# A nanobody against an anti-sigma factor antagonist

Our target is an anti-sigma factor antagonist from Bacteroidota: MKFTHYVEKDVSIVALEGNLLGEADSQPTLEFIQNQIGEGHKHFVLNLSLLKYVNSTGLSVLLTTLSKSRNAGGDLVLVNIPEQLRQLLQITKLIDVFTEYSSDKEGIDKFS

Our starting nanobody, numbered sequentially: EVQLVESGGGLVQAGGSLRLSCVASGIDFNFYHMAWYRQPPGNERDWVATIINDFIKYADSVKGRFTVSRDNAKNTLYLQMNSLEPEDTATYYCWDINRDIWGQGTLVTVSS

Predicted starting complex, target first:
Amino acid sequence: MKFTHYVEKDVSIVALEGNLLGEADSQPTLEFIQNQIGEGHKHFVLNLSLLKYVNSTGLSVLLTTLSKSRNAGGDLVLVNIPEQLRQLLQITKLIDVFTEYSSDKEGIDKFS
Amino acid sequence: EVQLVESGGGLVQAGGSLRLSCVASGIDFNFYHMAWYRQPPGNERDWVATIINDFIKYADSVKGRFTVSRDNAKNTLYLQMNSLEPEDTATYYCWDINRDIWGQGTLVTVSS
Repeated sequence: MKFTHYVEKDVSIVALEGNLLGEADSQPTLEFIQNQIGEGHKHFVLNLSLLKYVNSTGLSVLLTTLSKSRNAGGDLVLVNIPEQLRQLLQITKLIDVFTEYSSDKEGIDKFS
Repeated sequence: EVQLVESGGGLVQAGGSLRLSCVASGIDFNFYHMAWYRQPPGNERDWVATIINDFIKYADSVKGRFTVSRDNAKNTLYLQMNSLEPEDTATYYCWDINRDIWGQGTLVTVSS
């Protein structure tokens, strides 16, 4: 599990790649998100285009990011939910908790 | 091998309350990634609630009346059901999302 990131118009964009199966797999990403919130950033776009597999332990990363962003007065949107994650979100009834866009630009524009 | 066992079902009058328990047998178990479902007689299973770590979401039909909690010291997940209505009549199941295992169910009958 790895990620890349950039900031545009005060939105933190984090692109995830690989598998998201637990906090150990995603610890650097969670630390990065926590540091961004500590620096005053509150709007996040998580790009999931290269994400391969997510279980419910990995899903907690998305929910934690959403919760921390909203507690800071911001929000989180997702870009390109892969089909495996979409099915997990549907069966757990969490699909409507997240807002999805088809590009980073659309996600960034949400916060402009 | 982990097995889930629900209990606490029974017959209750409308407006009454029940607390359901879901207990894992076998080895030490936690209830961080669970869901409650129910199956009304002659119908498909309906989603009731999802819990991922501290994030909890309820179906609209039960929000404000049902509460999920867990007691990790007792290895037990609870569903507190208040203000019960006849349409809450169903067999209630707990589901371990990651292991994809279901309990056997416990029947709740709400009489008018």

Every structure and binding effect here is a model's prediction, presumably a reasonable guess, but never a measurement.

## D28N, F31V and N98L

We begin with three nanobody substitutions. D28 and F31, in CDR1, make no steady target contact, while N98, in CDR3, hydrogen-bonds to target S56 and its backbone.

The combination is predicted to be helpful and becomes our incumbent. N28 and V31 remain uninvolved, and L98 rests against target N55. Those hydrogen bonds appear dispensable, though we cannot credit any one substitution.

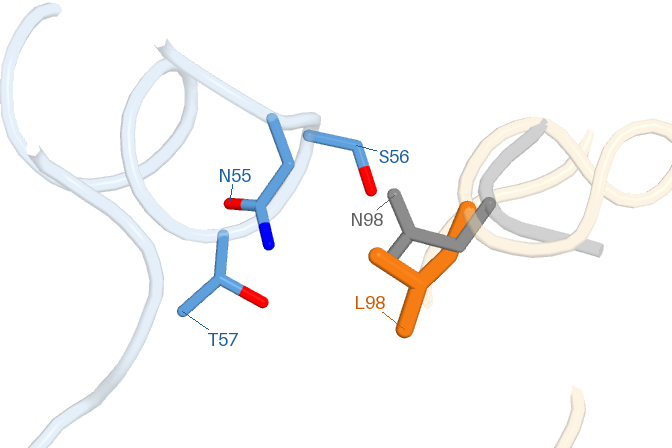
N98L beside target N55, S56 and T57, with the old side chain gray, the new one orange and the target blue. In every panel, a dashed line is a polar contact in that particular model; the description keeps to bonds found in a majority of the models.

## H33Y, T50H and L98I

In CDR1, H33 touches and hydrogen-bonds to target S56. In CDR2, T50 bonds to the backbone of target T92, while L98 meets target N55.

This variant underperforms badly in silico, and the model cannot place it reliably. Larger rings at 33 and 50 may crowd those polar contacts.

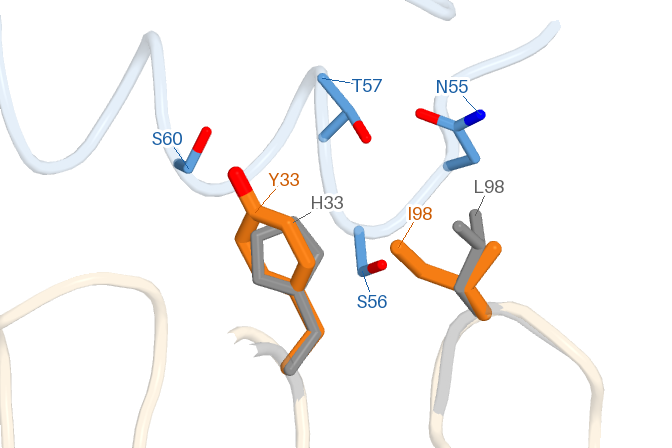
H33Y and L98I, overlaid on the earlier pose, near target N55, S56 and T57.

## W95K

Now a lone substitution: W95, in CDR3, lies against target I91 and T92.

We expect a much weaker binder, and no dependable complex emerges. A flexible, charged lysine is probably a poor replacement for a broad ring covering nonpolar surface.

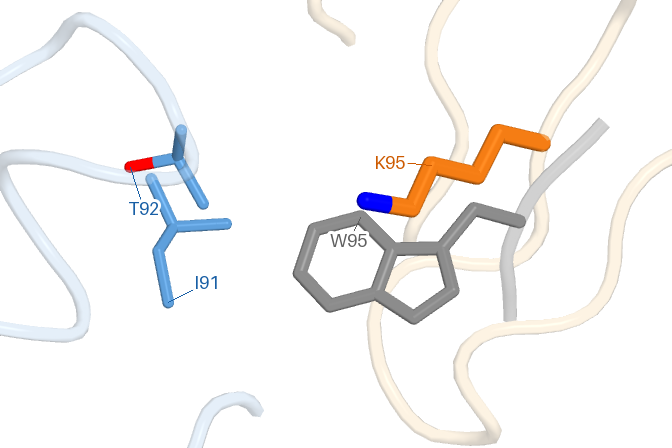
W95K beside target I91 and T92.

## I52W, N53T and K57S

These all sit in CDR2. I52 contacts target L59, S60 and L63, and N53 grazes S60. K57 touches target L94, bonds to the K93 backbone and forms a salt bridge with D96.

By the score, the variant is inferior. W52 reaches further, adding target S56, T92 and L94, and both it and T53 hydrogen-bond to S60. But S57 only brushes the target, and H33 loses its contacts. Those losses plausibly outweigh the gains.

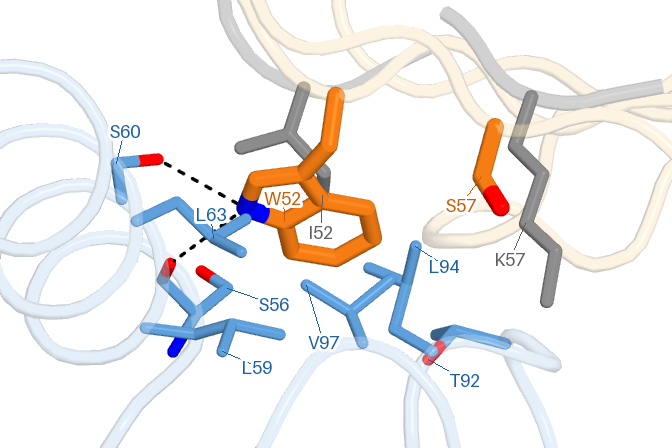
I52W and K57S among target S56, L59, S60, L63, T92 and L94.

## T50V, I52L and W95L

T50 supplies its backbone hydrogen bond, I52 covers target L59, S60 and L63, and W95 covers target I91 and T92.

The set is predicted to be very harmful, leaving the binding mode uncertain. Valine lacks threonine's hydroxyl and leucine is smaller than tryptophan; either could matter.

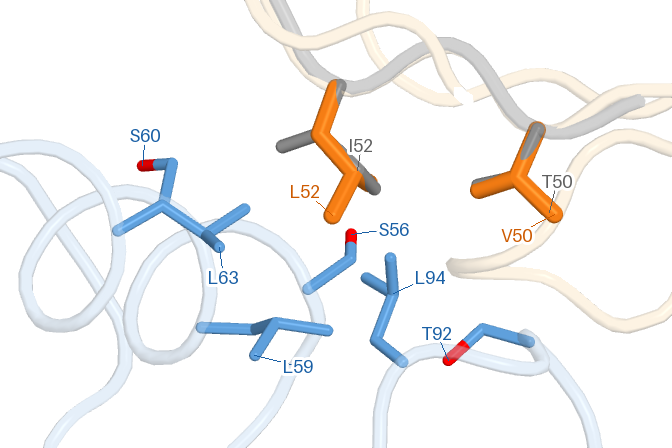
I52L and T50V, overlaid on the earlier pose, near target L59, L63 and T92.

## N53D

We return to the nanobody's N53, which only skims target S60.

Aspartate outperforms it in silico, giving us a new incumbent. D53 hydrogen-bonds to S60, while H33 lets go of target T57. A carboxylate is a good acceptor for a serine hydroxyl, which may explain the gain.

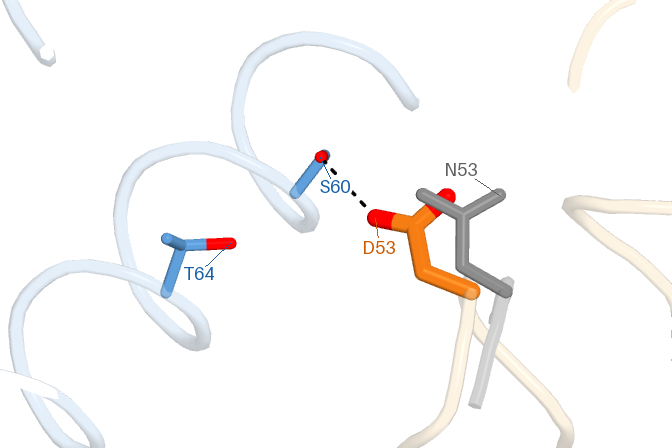
N53D beside target S60 and T64.

## T50I, F55L and L98M

T50 bonds to target T92, and L98 touches target N55. The nanobody's F55, in CDR2, leans on target L63 and L94.

A far weaker binder is expected, with no trustworthy placement. The new residues are all hydrophobic, but that may not make up for a lost hydroxyl and ring.

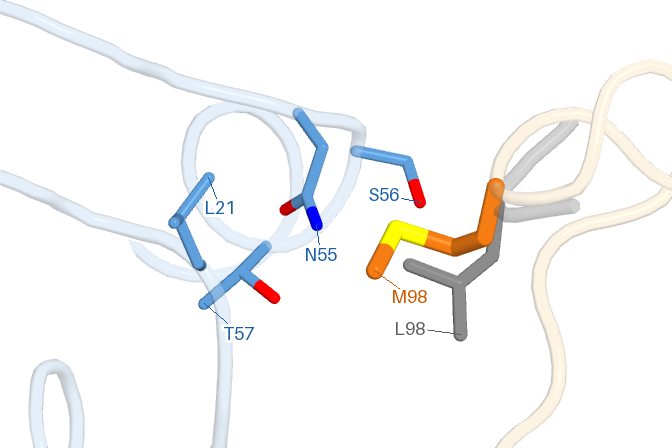
L98M, overlaid on the earlier pose, near target N55, S56 and T57.

## K57V

In the incumbent, K57 lies along target K93, bonds to its backbone and pairs with target D96.

This substitution is predicted to do great harm. V57 touches target L94 instead; H33 regains target T57, and W95 loses T92. Short, uncharged valine can make neither of lysine's polar interactions, the likely cost.

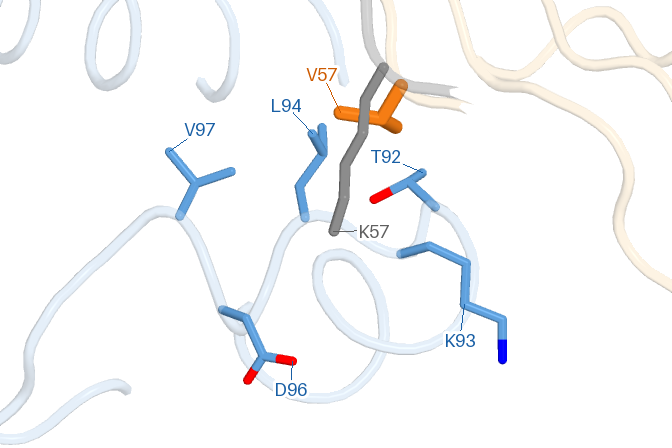
K57V beside target K93, L94 and D96.

## T50N, D53N and F55L

Within CDR2, T50 and D53 hydrogen-bond to target T92 and S60 respectively, and F55 covers target L63 and L94.

The result is markedly inferior by the score, and its docking is unresolved. Undoing the helpful aspartate probably contributes, but the other substitutions may too.

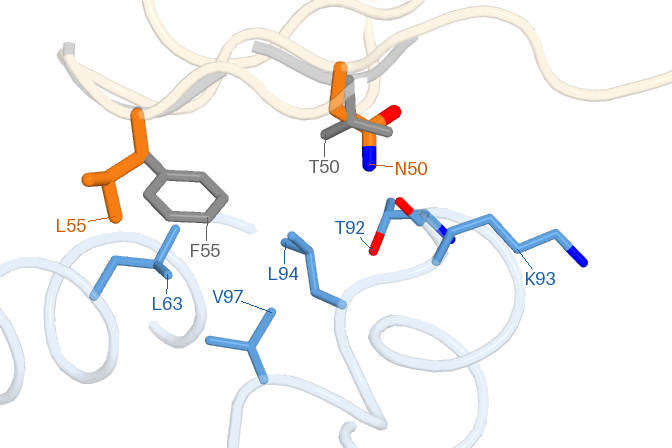
F55L and T50N, overlaid on the earlier pose, near target L63, T92 and L94.

## T50S, F55N and L98I

Again we change T50, bonded to target T92, and F55, against the target leucines, along with L98, beside target N55.

In silico, the variant falls far short, with no credible pose. Serine keeps a hydroxyl, but asparagine seems ill suited to a leucine patch.

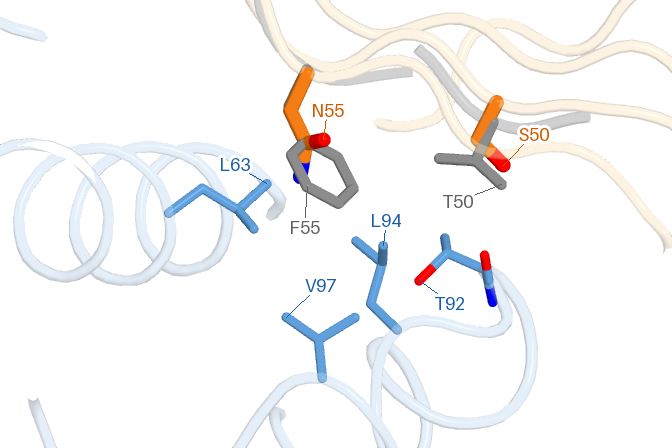
F55N and T50S, overlaid on the earlier pose, near target L63, T92 and L94.

## H33Y, I52V and I97L

H33 bonds to target S56, and I52 meets target L59, S60 and L63. In CDR3, I97 sits against target S56 and T92.

We expect much weaker binding, and the model settles on no clear arrangement. Tyrosine may be too large, or the altered branching at 52 and 97 may spoil the fit.

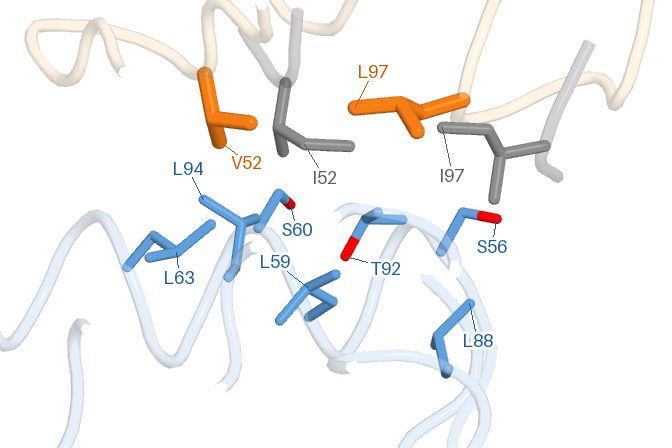
I52V and I97L among target S56, L59, L63 and T92.

## D53R, I97P and L98F

D53 bonds to target S60, I97 touches target S56 and T92, and L98 touches target N55.

Together, these are predicted to be severely harmful. R53 meets S60 without a hydrogen bond, P97 keeps only T92, and F98 turns to target S56, L88 and T92. Framework Y37 loses its bond to the target I91 backbone, and W95 loses T92. Proline may be distorting CDR3.

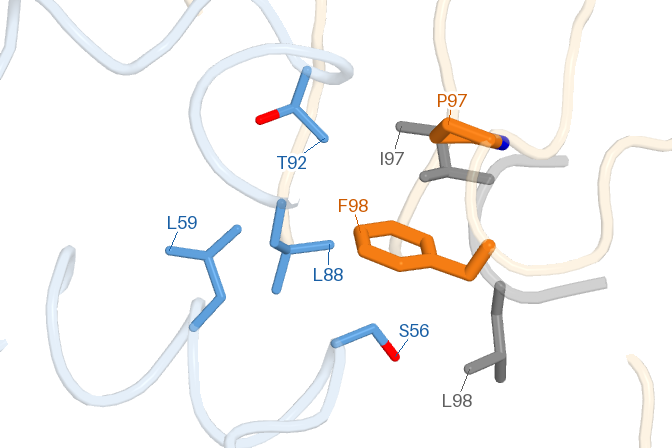
L98F and I97P near target S56, L88 and T92, with the old binder overlaid on the new pose.

## T50L, I52A and I97L

T50 bonds to target T92, I52 covers the target surface from L59 to L63, and I97 spans target S56 and T92.

By the score this is far inferior, and the nanobody shifts. L50 touches target T92 and L94, A52 scarcely reaches L63, and L97 hydrogen-bonds to S56 and T57 through its backbone. H33 and Y37 lose their hydrogen bonds. The new contacts apparently cannot replace the original fit.

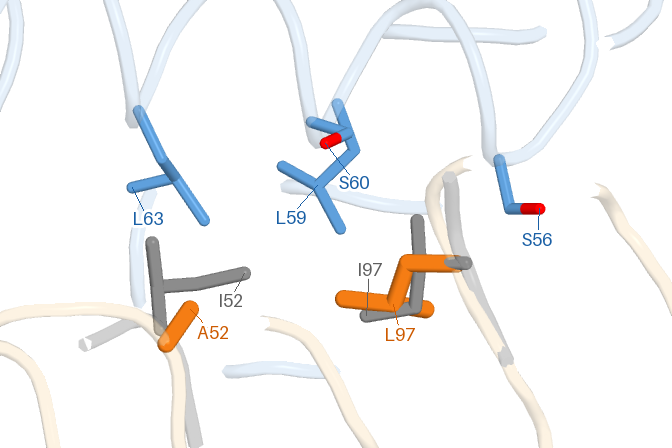
I97L and I52A near target S56, L59, S60 and L63, with the old binder overlaid on the new pose.

## F55L, K57R and I97Y

F55 rests on target L63 and L94, K57 engages target K93 and D96, and I97 contacts target S56 and T92.

The variant underperforms heavily in silico and cannot be docked convincingly. Arginine preserves the charge, so its shape, the smaller leucine or the bulkier tyrosine could be responsible.

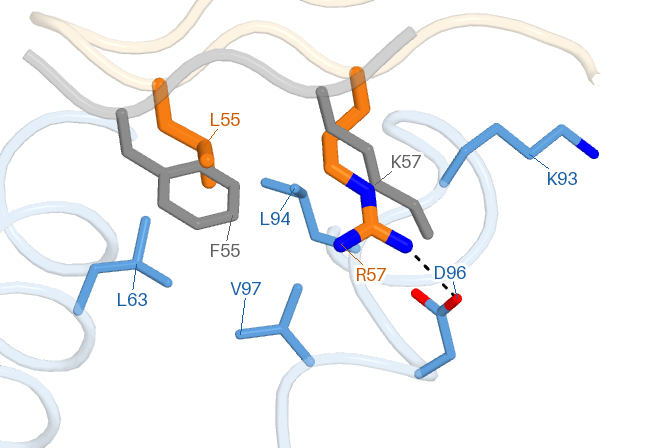
K57R and F55L beside target L63, K93, L94 and D96.

## D53F, F55H and L98S

D53 bonds to target S60, F55 covers the target leucines, and L98 adjoins target N55.

The prediction is a much weaker binder of uncertain orientation. Phenylalanine cannot bond to the serine, and the other substitutions add polarity where nonpolar side chains sat, both plausible costs.

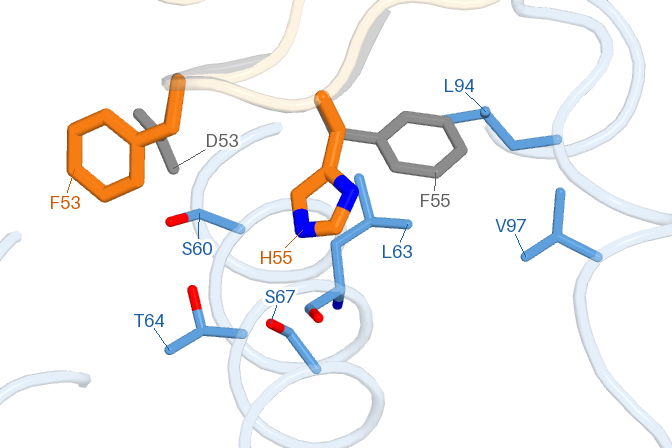
F55H and D53F, overlaid on the earlier pose, near target S60, L63 and L94.

## T50S, D53N and I97V

These are conservative substitutions. T50 and D53 bond to target T92 and S60, and I97 touches target S56 and T92.

The set is predicted to be strongly harmful. All three new residues keep those interactions, and only W95's contact with T92 disappears, so the contacts hardly explain the drop. Since N53 also bonds to S60 here, aspartate's advantage may involve its charge.

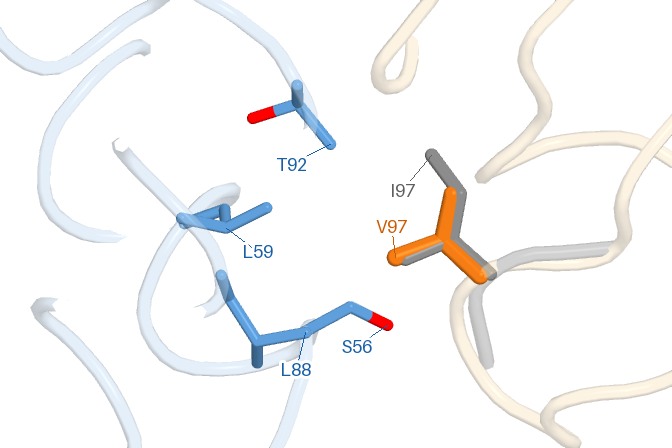
I97V among target S56, L59, L88 and T92.

## F55S, I97R and L98Y

F55 meets target L63 and L94, I97 meets target S56 and T92, and L98 meets target N55.

This variant ranks far below the incumbent by the score, without a reliable pose. Serine probably leaves the leucines uncovered, while arginine and tyrosine may crowd CDR3.

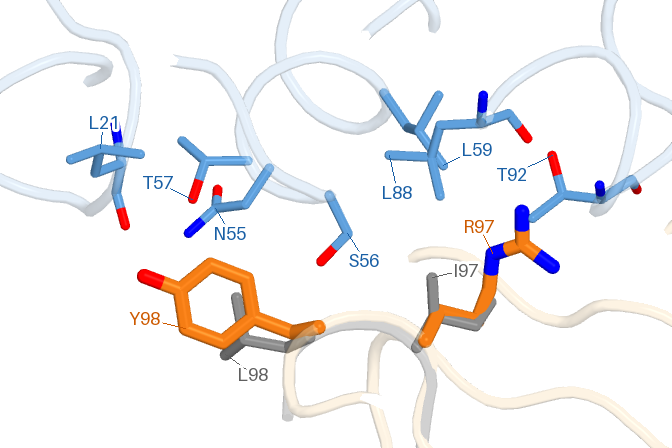
I97R and L98Y, overlaid on the earlier pose, near target N55, S56 and T92.

## What this target wants

Our best design carries D28N, F31V, N53D and N98L: EVQLVESGGGLVQAGGSLRLSCVASGINFNVYHMAWYRQPPGNERDWVATIIDDFIKYADSVKGRFTVSRDNAKNTLYLQMNSLEPEDTATYYCWDILRDIWGQGTLVTVSS

It is expected to be a much stronger binder than the start, and its interface is modelled with confidence.

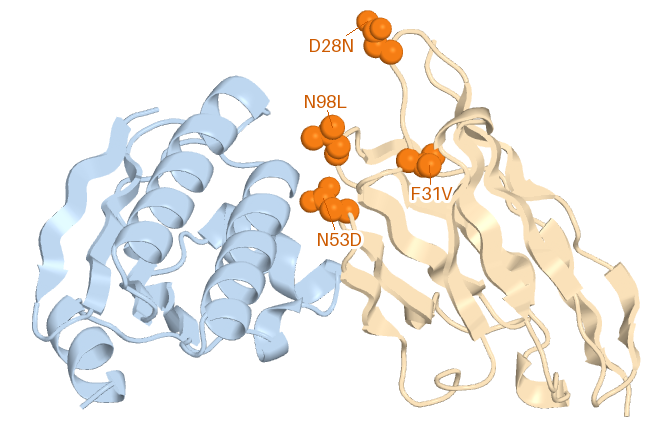
The final complex, target pale blue and nanobody pale orange, with side chains that differ from the start as orange spheres.

The predictions favor nonpolar side chains against the target's helices: I52 and F55 over target L59, L63 and L94, W95 over target I91 and T92, and I97 against target S56 and T92. At the target's loops, framework W47 meets K93 and L98 meets N55.

Around these they favor precise polar partners: H33 for target S56, D53 for target S60, Y37 and T50 for the target backbone at I91 and T92, and K57 for the target's K93 backbone and D96.

Single substitutions give the firmest evidence: a large aromatic at 95, a long cation at 57, and aspartate over asparagine at 53. Every variant changing T50, F55 or I97 fares far worse in silico, though always alongside other substitutions. The predictions advise against putting charge at 95, giving up the salt bridge, or trading established hydrogen bonds at 33 and 37 for extra contact elsewhere.